Researcher: The target is an SRPBCC family protein from Micrococcaceae.

Target sequence: MGTAAKNDENTAYQASEHISLPVQRVWALLTDFTAAPLWLTGVTEMHADAPLGLGVELEVRMGEHMRTYTLAGFAPERELVISTGDGDVHTIYEYQLSPDAGGTLLTLTVQVVISSQVPGDGWDIRRAVADAESSQLPAFKGYAELAP

Starting minibinder: SRREARRILRALRRIGRRLFPGYDPDDPDIDIELDSVEVERRGDDLYAKVEITYRARRRRTRYLLFLRATPLDDDGDLEVQVLNIFPRGSEDLQ

Backbone model:
């Protein structure tokens, strides 16, 4: 958990999944954001208007609502970090890839950084994030292992 | 409270186009419906955990929102900042 969860208090969710594909393929599928609606629950459209890299913005549609995410880390075949939010709450999605027994170990760590001005210890925001993201990696595995 | 809920709903409708690009308060087929609200006051600010249904013609989409609300003026209106928003499901209307 070390430095990936810079503060254990901020970590809302962490899980790992073995994908029976090489790291290069998992990276390609993970960063093909136009296909994200096939495995990200609630996301109906996702894309970037620029070549992928650090600082690039992603437009994300959730039904009739749109948000902007930012690539906060981009280390091909090793790490993808996506952040969203501003002001009092922001969420950081950290994906780590490593080779694992003929496939890839994909680890997702989700941190929610919450200003002390938000009531309680972040109200229920971290639980809401954990609930929303808990099916993400199994869904990705299913999508990835069936993709051509 | 009911008063706070009404103020929050008005504030959400005021920013409705920022939340939902297709929002039109004059279209009877489009609306923001308040399903639940929990509030906590912190100084002059009001923090709210809100569930809404956004109805747009053929689709209803539920959202969970976390809001920071601050007084806008003496009229009791609130300025809302969306801290986070989660889709909670959608269905097509008949």
């Amino acid at each position: 958990m070390g430095t990936a969860a810079k503060n254990d208090e901020n970590t809302a969710y962490q899980a790992s999944e073995h994908i029976s594909l090489p790291v290069q393929r998992v990276w390609a599928l993970l960063t093909d954001f136009t296909a994200a609606p096939l495995w990200l629950t609630g996301v109906t459209e996702m894309h970037a208007d620029a070549p992928l890299g650090l600082g690039v913005e992603l437009e994300v549609r959730m039904g009739e609502h749109m948000r902007t995410y930012t690539l906060a880390g981009f280390a091909p075949e090793r790490e993808l970090v996506i952040s969203t939010g501003d002001g009092d709450v922001h969420t950081i999605y950290e994906y780590q890839l490593s080779p694992d027994a003929g496939g890839t170990l994909l680890t997702l760590t989700v941190q929610v950084v919450i200003s002390s001005q938000v009531p309680g210890d972040g109200w229920d925001i971290r639980r809401a994030v954990a609930d929303a993201e808990s099916s993400q990696l199994p869904a990705f595995k299913g999508y990835a292992e069936l993709a051509p | 409270s009911r008063r706070e809920a009404r103020r929050i709903l008005r504030a959400l409708r005021r920013i409705g186009r920022r939340l939902f690009p297709g929002y039109d308060p004059d279209d009877p087929d489009i609306d923001i419906e308040l399903d639940s609200v929990e509030v906590e006051r912190r100084g002059d600010d009001l923090y709210a955990k809100v569930e809404i249904t956004y109805r747009a013609r053929r689709r209803r989409t539920r959202y969970l929102l976390f809001l920071r609300a601050t007084p806008l003026d003496d009229d009791g209106d609130l300025e809302v900042q969306v801290l986070n928003i989660f889709p909670r499901g959608s269905e097509d209307l008949q």

Modeller: All structures and effects on binding here are computed predictions, not measurements.

Researcher: Is R59→M in the binder predicted to reduce binding?

Modeller: No, predicted binding holds. R59, on the third strand, only grazes target E64, and methionine finds no lasting contact, so little seems at stake. The starting sequence remains the working design.

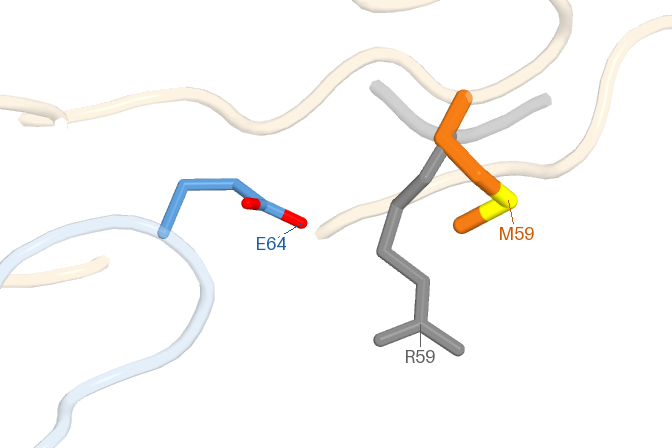
R59→M near target E64, with the old side chain gray, the new one orange and target residues blue. Only one of the repeated predictions is pictured each time, with dashes for its possible hydrogen bonds; only those that persist from model to model count as bonds in the text.

Researcher: Up, down or flat: what is predicted for F20→K?

Modeller: Sharply down. Binder F20 sits in a loop and rests against target E64 and H65. The lysine variant cannot be placed on the target with confidence, which suggests the ring matters. We keep F20.

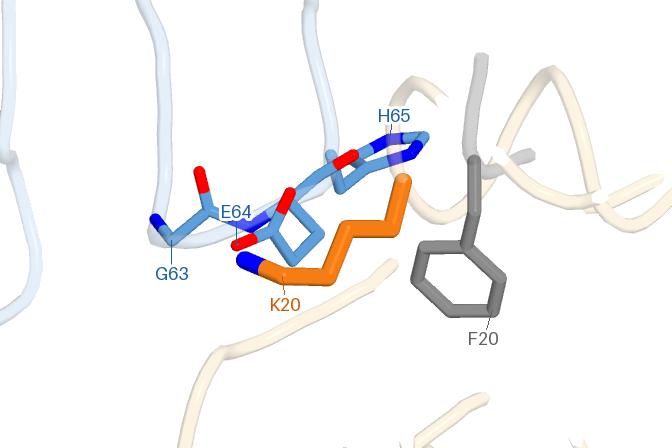
F20→K laid onto the earlier pose, with target G63, E64 and H65.

Researcher: Characterise the modelled outcome of N84→Y.

Modeller: Essentially unchanged binding. On the fourth strand, N84 hydrogen-bonds to target R67. Tyrosine instead lies against target V89, T91 and V129 and hydrogen-bonds to T91, while binder R42 and F66 lose contacts. Gains and losses may cancel, and N84 stays.

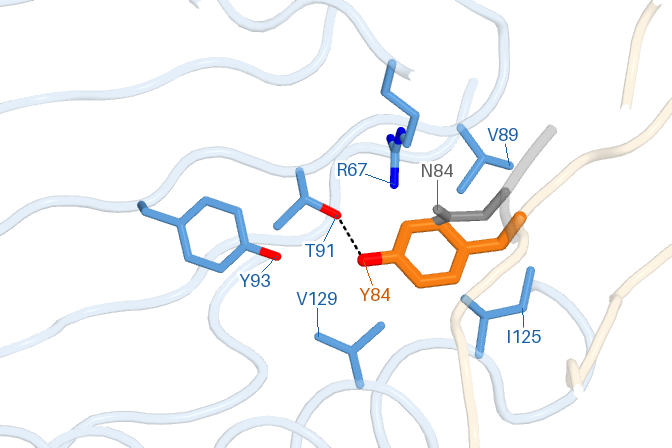
N84→Y with target R67, V89, T91 and V129.

Researcher: Does R42→W/F86→W lower predicted binding?

Modeller: Yes, it does. R42, on the first strand, hydrogen-bonds to the target backbone at S116, Q117 and V118, whereas tryptophan only leans on P119 and G120. On the fourth strand, W86 keeps phenylalanine's contact with target V129 and adds a hydrogen bond to T91, but loses A128. Either replacement could be responsible, and neither is kept.

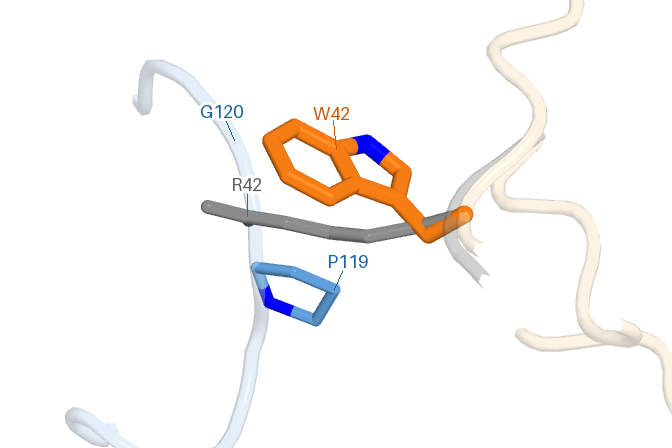
R42→W with target P119 and G120, the old binder laid onto the new pose.

Researcher: Which way does E40→R move the prediction?

Modeller: Up. E40, on the first strand, lies against target P119 and W123, yet arginine makes no consistent contact, so direct contacts don't explain the gain. Removing a negative charge near target D124 may help. R40 enters the working design.

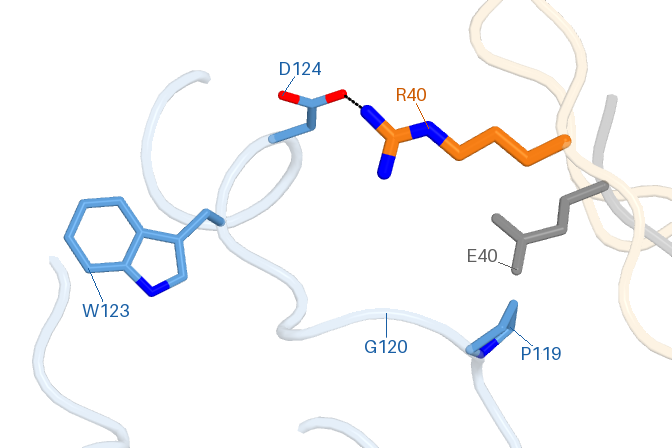
E40→R with target P119, W123 and D124.

Researcher: Describe the expected effect of P87→S.

Modeller: Impaired binding. P87, on the fourth strand, sits against target G42 and M62, which serine hardly reaches. A small polar group probably covers this nonpolar patch poorly, despite new hydrogen bonds elsewhere. Proline stays.

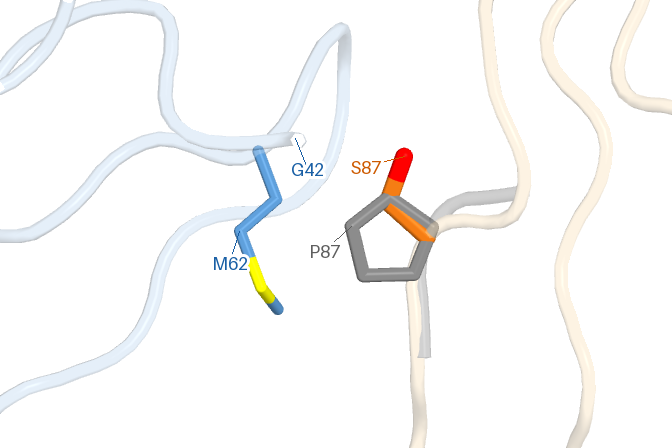
P87→S with target G42 and M62.

Researcher: Is F66→L expected to weaken binding?

Modeller: Yes. F66, on the third strand, meets I125 and A128 of a target helix. Leucine keeps I125 and picks up V89, but both it and binder F86 lose A128. The broad ring seems to fit better, and we retain it.

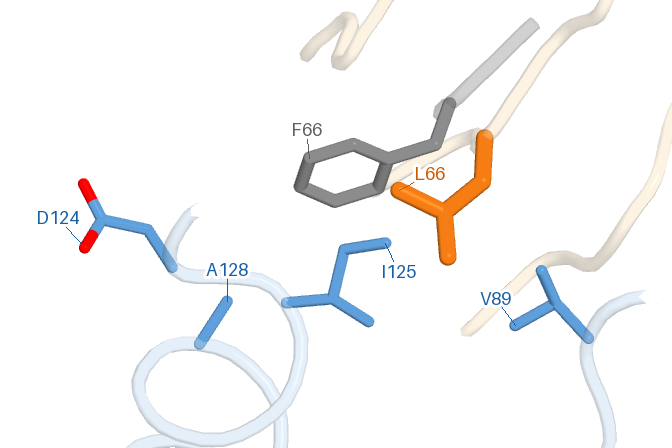
F66→L with target V89, I125 and A128.

Researcher: Up, down or flat for Y47→W/N84→E?

Modeller: Predicted binding goes up. On the second strand, tryptophan gives up tyrosine's hydrogen bond to the target's Q117 backbone but spreads across Q117, V118, P119 and W123. N84, by now resting on target V89, becomes a glutamate that forms a salt bridge with R67 and a hydrogen bond with T91. Wider packing and charge pairing could each help, and both replacements join the working design.

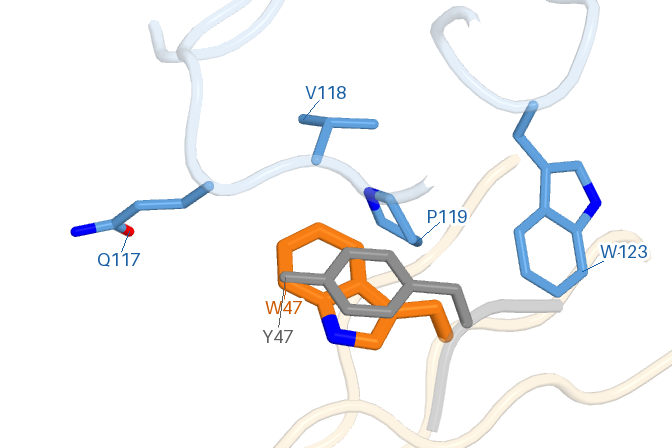
Y47→W with target Q117, V118, P119 and W123.

Researcher: How does F66→V fare in the model?

Modeller: Binding is impaired. Valine touches target V89, V118 and I125 but, like leucine, misses A128. Hydrophobic character alone appears insufficient, so F66 remains.

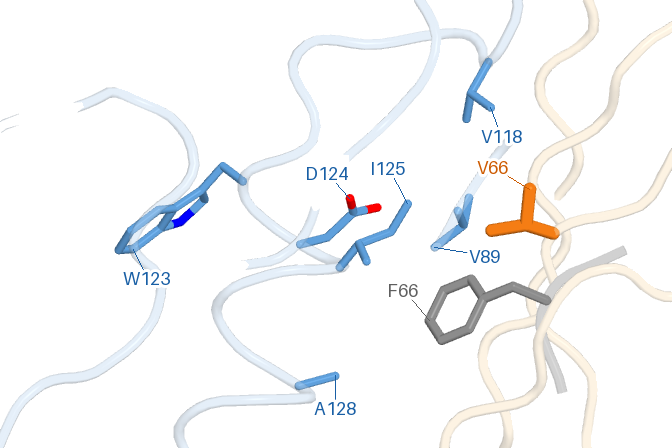
F66→V with target V89, V118, I125 and A128.

Researcher: Does Y63→H reduce predicted binding?

Modeller: Yes, greatly. Y63, on the third strand, hydrogen-bonds to the target backbone at M62, E64 and H65 and lies against H65. Histidine only brushes M62 and H65, probably being too short to make those bonds. Tyrosine stays.

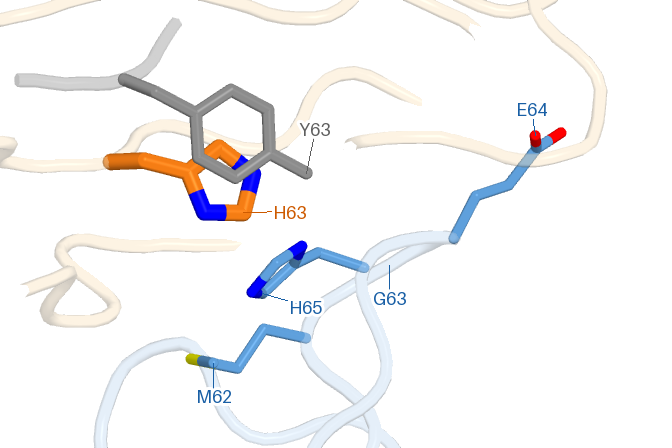
Y63→H with target M62, E64 and H65.

Researcher: Does the prediction rise, fall or hold with F20→L?

Modeller: It falls steeply. Leucine still touches target E64 and H65, so the contacts don't account for it. Taken with the lysine variant, this suggests a need for the flat aromatic face of F20, which we keep.

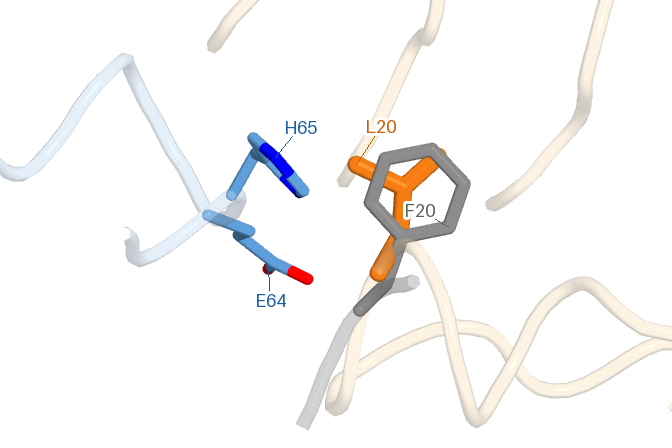
F20→L with target E64 and H65.

Researcher: Characterise the predicted outcome of R42→I.

Modeller: Weaker binding. Isoleucine preserves the contact with target P119 but cannot replace arginine's hydrogen bonds to the backbone of S116 and Q117. Those exposed backbone groups seem to suit a long donor, so R42 stays.

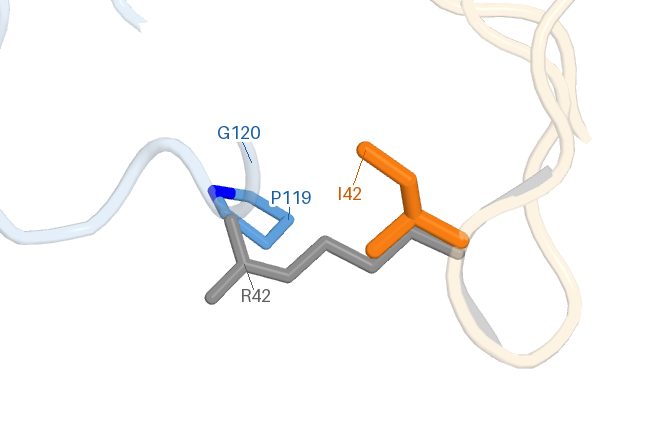
R42→I with target P119 and G120, the old binder laid onto the new pose.

Researcher: Is K49→E predicted to cost binding?

Modeller: Yes. K49, on the second strand, rests on target W123, while glutamate only skims D124, I125 and A128. Lost packing and an acid placed near D124 are both plausible causes. We keep lysine.

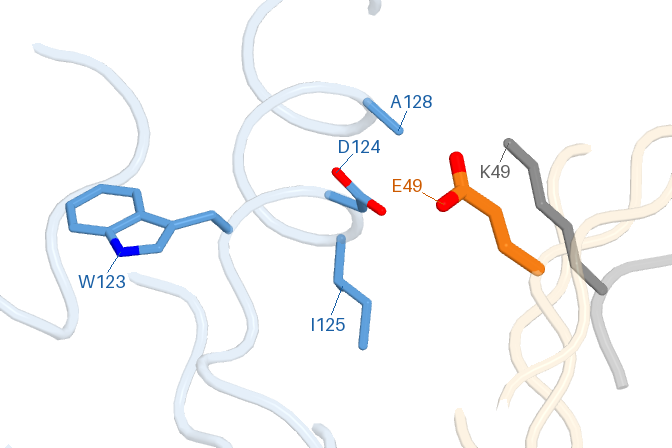
K49→E with target W123, D124, I125 and A128.

Researcher: Up, down or flat for R40→V?

Modeller: Flat, as modelled. In the working design R40 now touches target W123, and valine touches P119 instead. Since a neutral residue does about as well, the earlier gain may owe more to losing glutamate than to adding arginine. R40 remains.

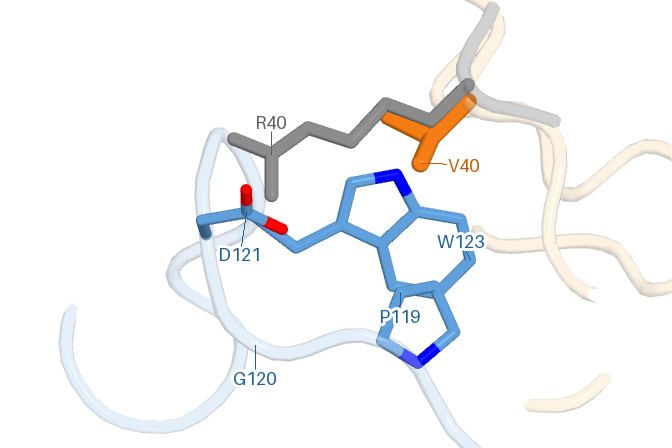
R40→V with target P119 and W123.

Researcher: What outcome is computed for F66→Q?

Modeller: Severely impaired binding. Glutamine holds on to target I125 and loses A128. It fares worse than leucine or valine did, perhaps because a polar amide is poorly suited to this nonpolar surface. F66 stays.

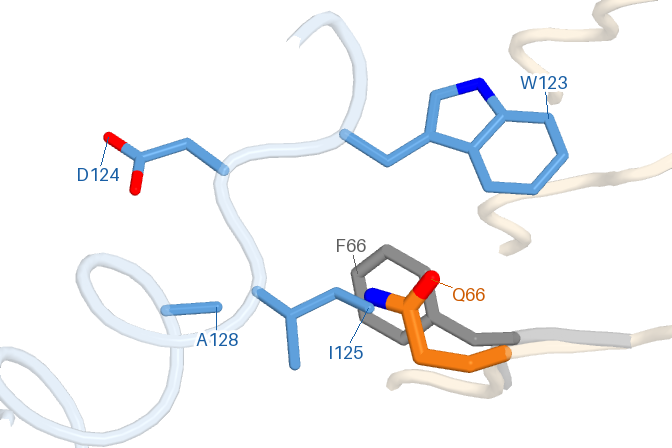
F66→Q with target I125 and A128.

Researcher: Does W47→Y/E84→Y reduce expected binding?

Modeller: Yes, by a lot. Y47 regains its hydrogen bond to the target's Q117 backbone but loses W123. Y84 lies against target R67, V89 and V129 and hydrogen-bonds to T91 and Y93, but forfeits the salt bridge. These contacts apparently cannot replace those lost, though we can't divide the blame. W47 and E84 remain.

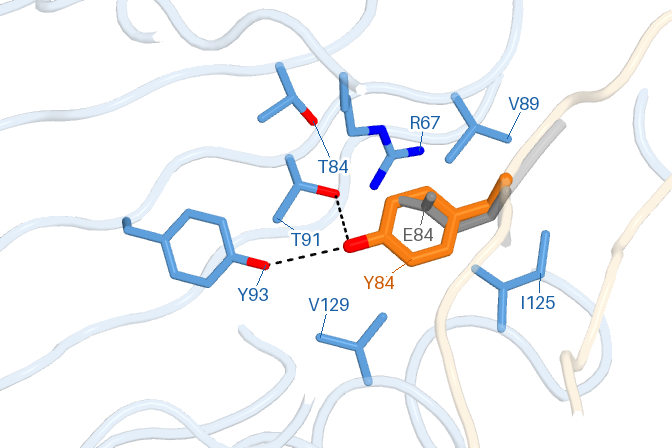
E84→Y with target R67, V89, T91, Y93 and V129.

Researcher: Which way does predicted binding go with P87→L?

Modeller: Up. Leucine meets the same target residues as proline, G42 and M62. Given the loss with serine, a larger nonpolar side chain probably covers them better. L87 joins the working design.

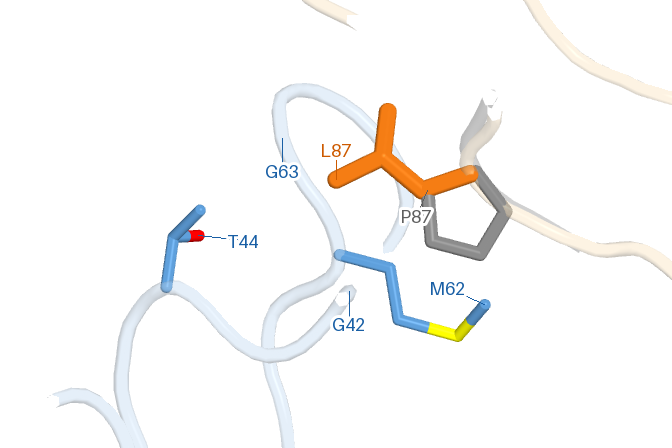
P87→L with target G42 and M62.

Researcher: Which design is best overall?

Modeller: The one carrying E40→R/Y47→W/N84→E/P87→L. It is predicted to bind far better than the start, with a confidently modelled interface in which R40 now forms a salt bridge with target D124.

Final sequence: SRREARRILRALRRIGRRLFPGYDPDDPDIDIELDSVEVRRRGDDLWAKVEITYRARRRRTRYLLFLRATPLDDDGDLEVQVLEIFLRGSEDLQ

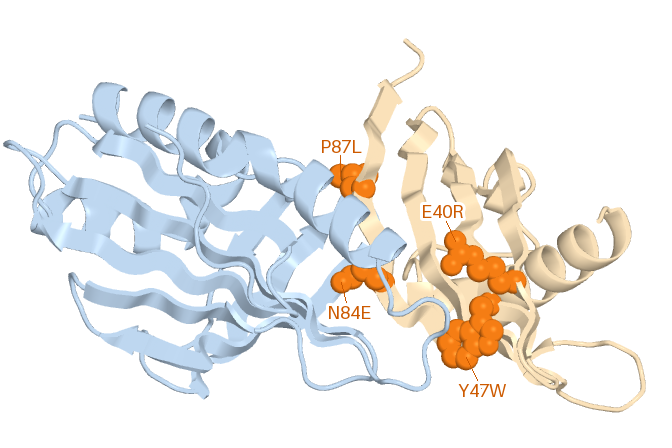
The final complex, target pale blue and binder pale orange, with side chains that differ from the start as orange spheres.

Researcher: What does this target want from a binder?

Modeller: The predictions favor aromatic side chains at three binder positions: F20 against target E64 and H65, Y63 hydrogen-bonding to the backbone of that same stretch, and F66 on target I125 and A128. Leucine is a poor substitute at 20 or 66, as are lysine at 20, histidine at 63, and valine or glutamine at 66.

They also favor a sizeable nonpolar residue at binder 87, over target G42 and M62, and arginine at 42, beside target S116 to P119. Binder W47 on target Q117 to P119 and E84 opposite target R67 are supported as a pair. Avoid serine at binder 87, isoleucine at 42, and glutamate at 40 or 49, near the target's acidic D124.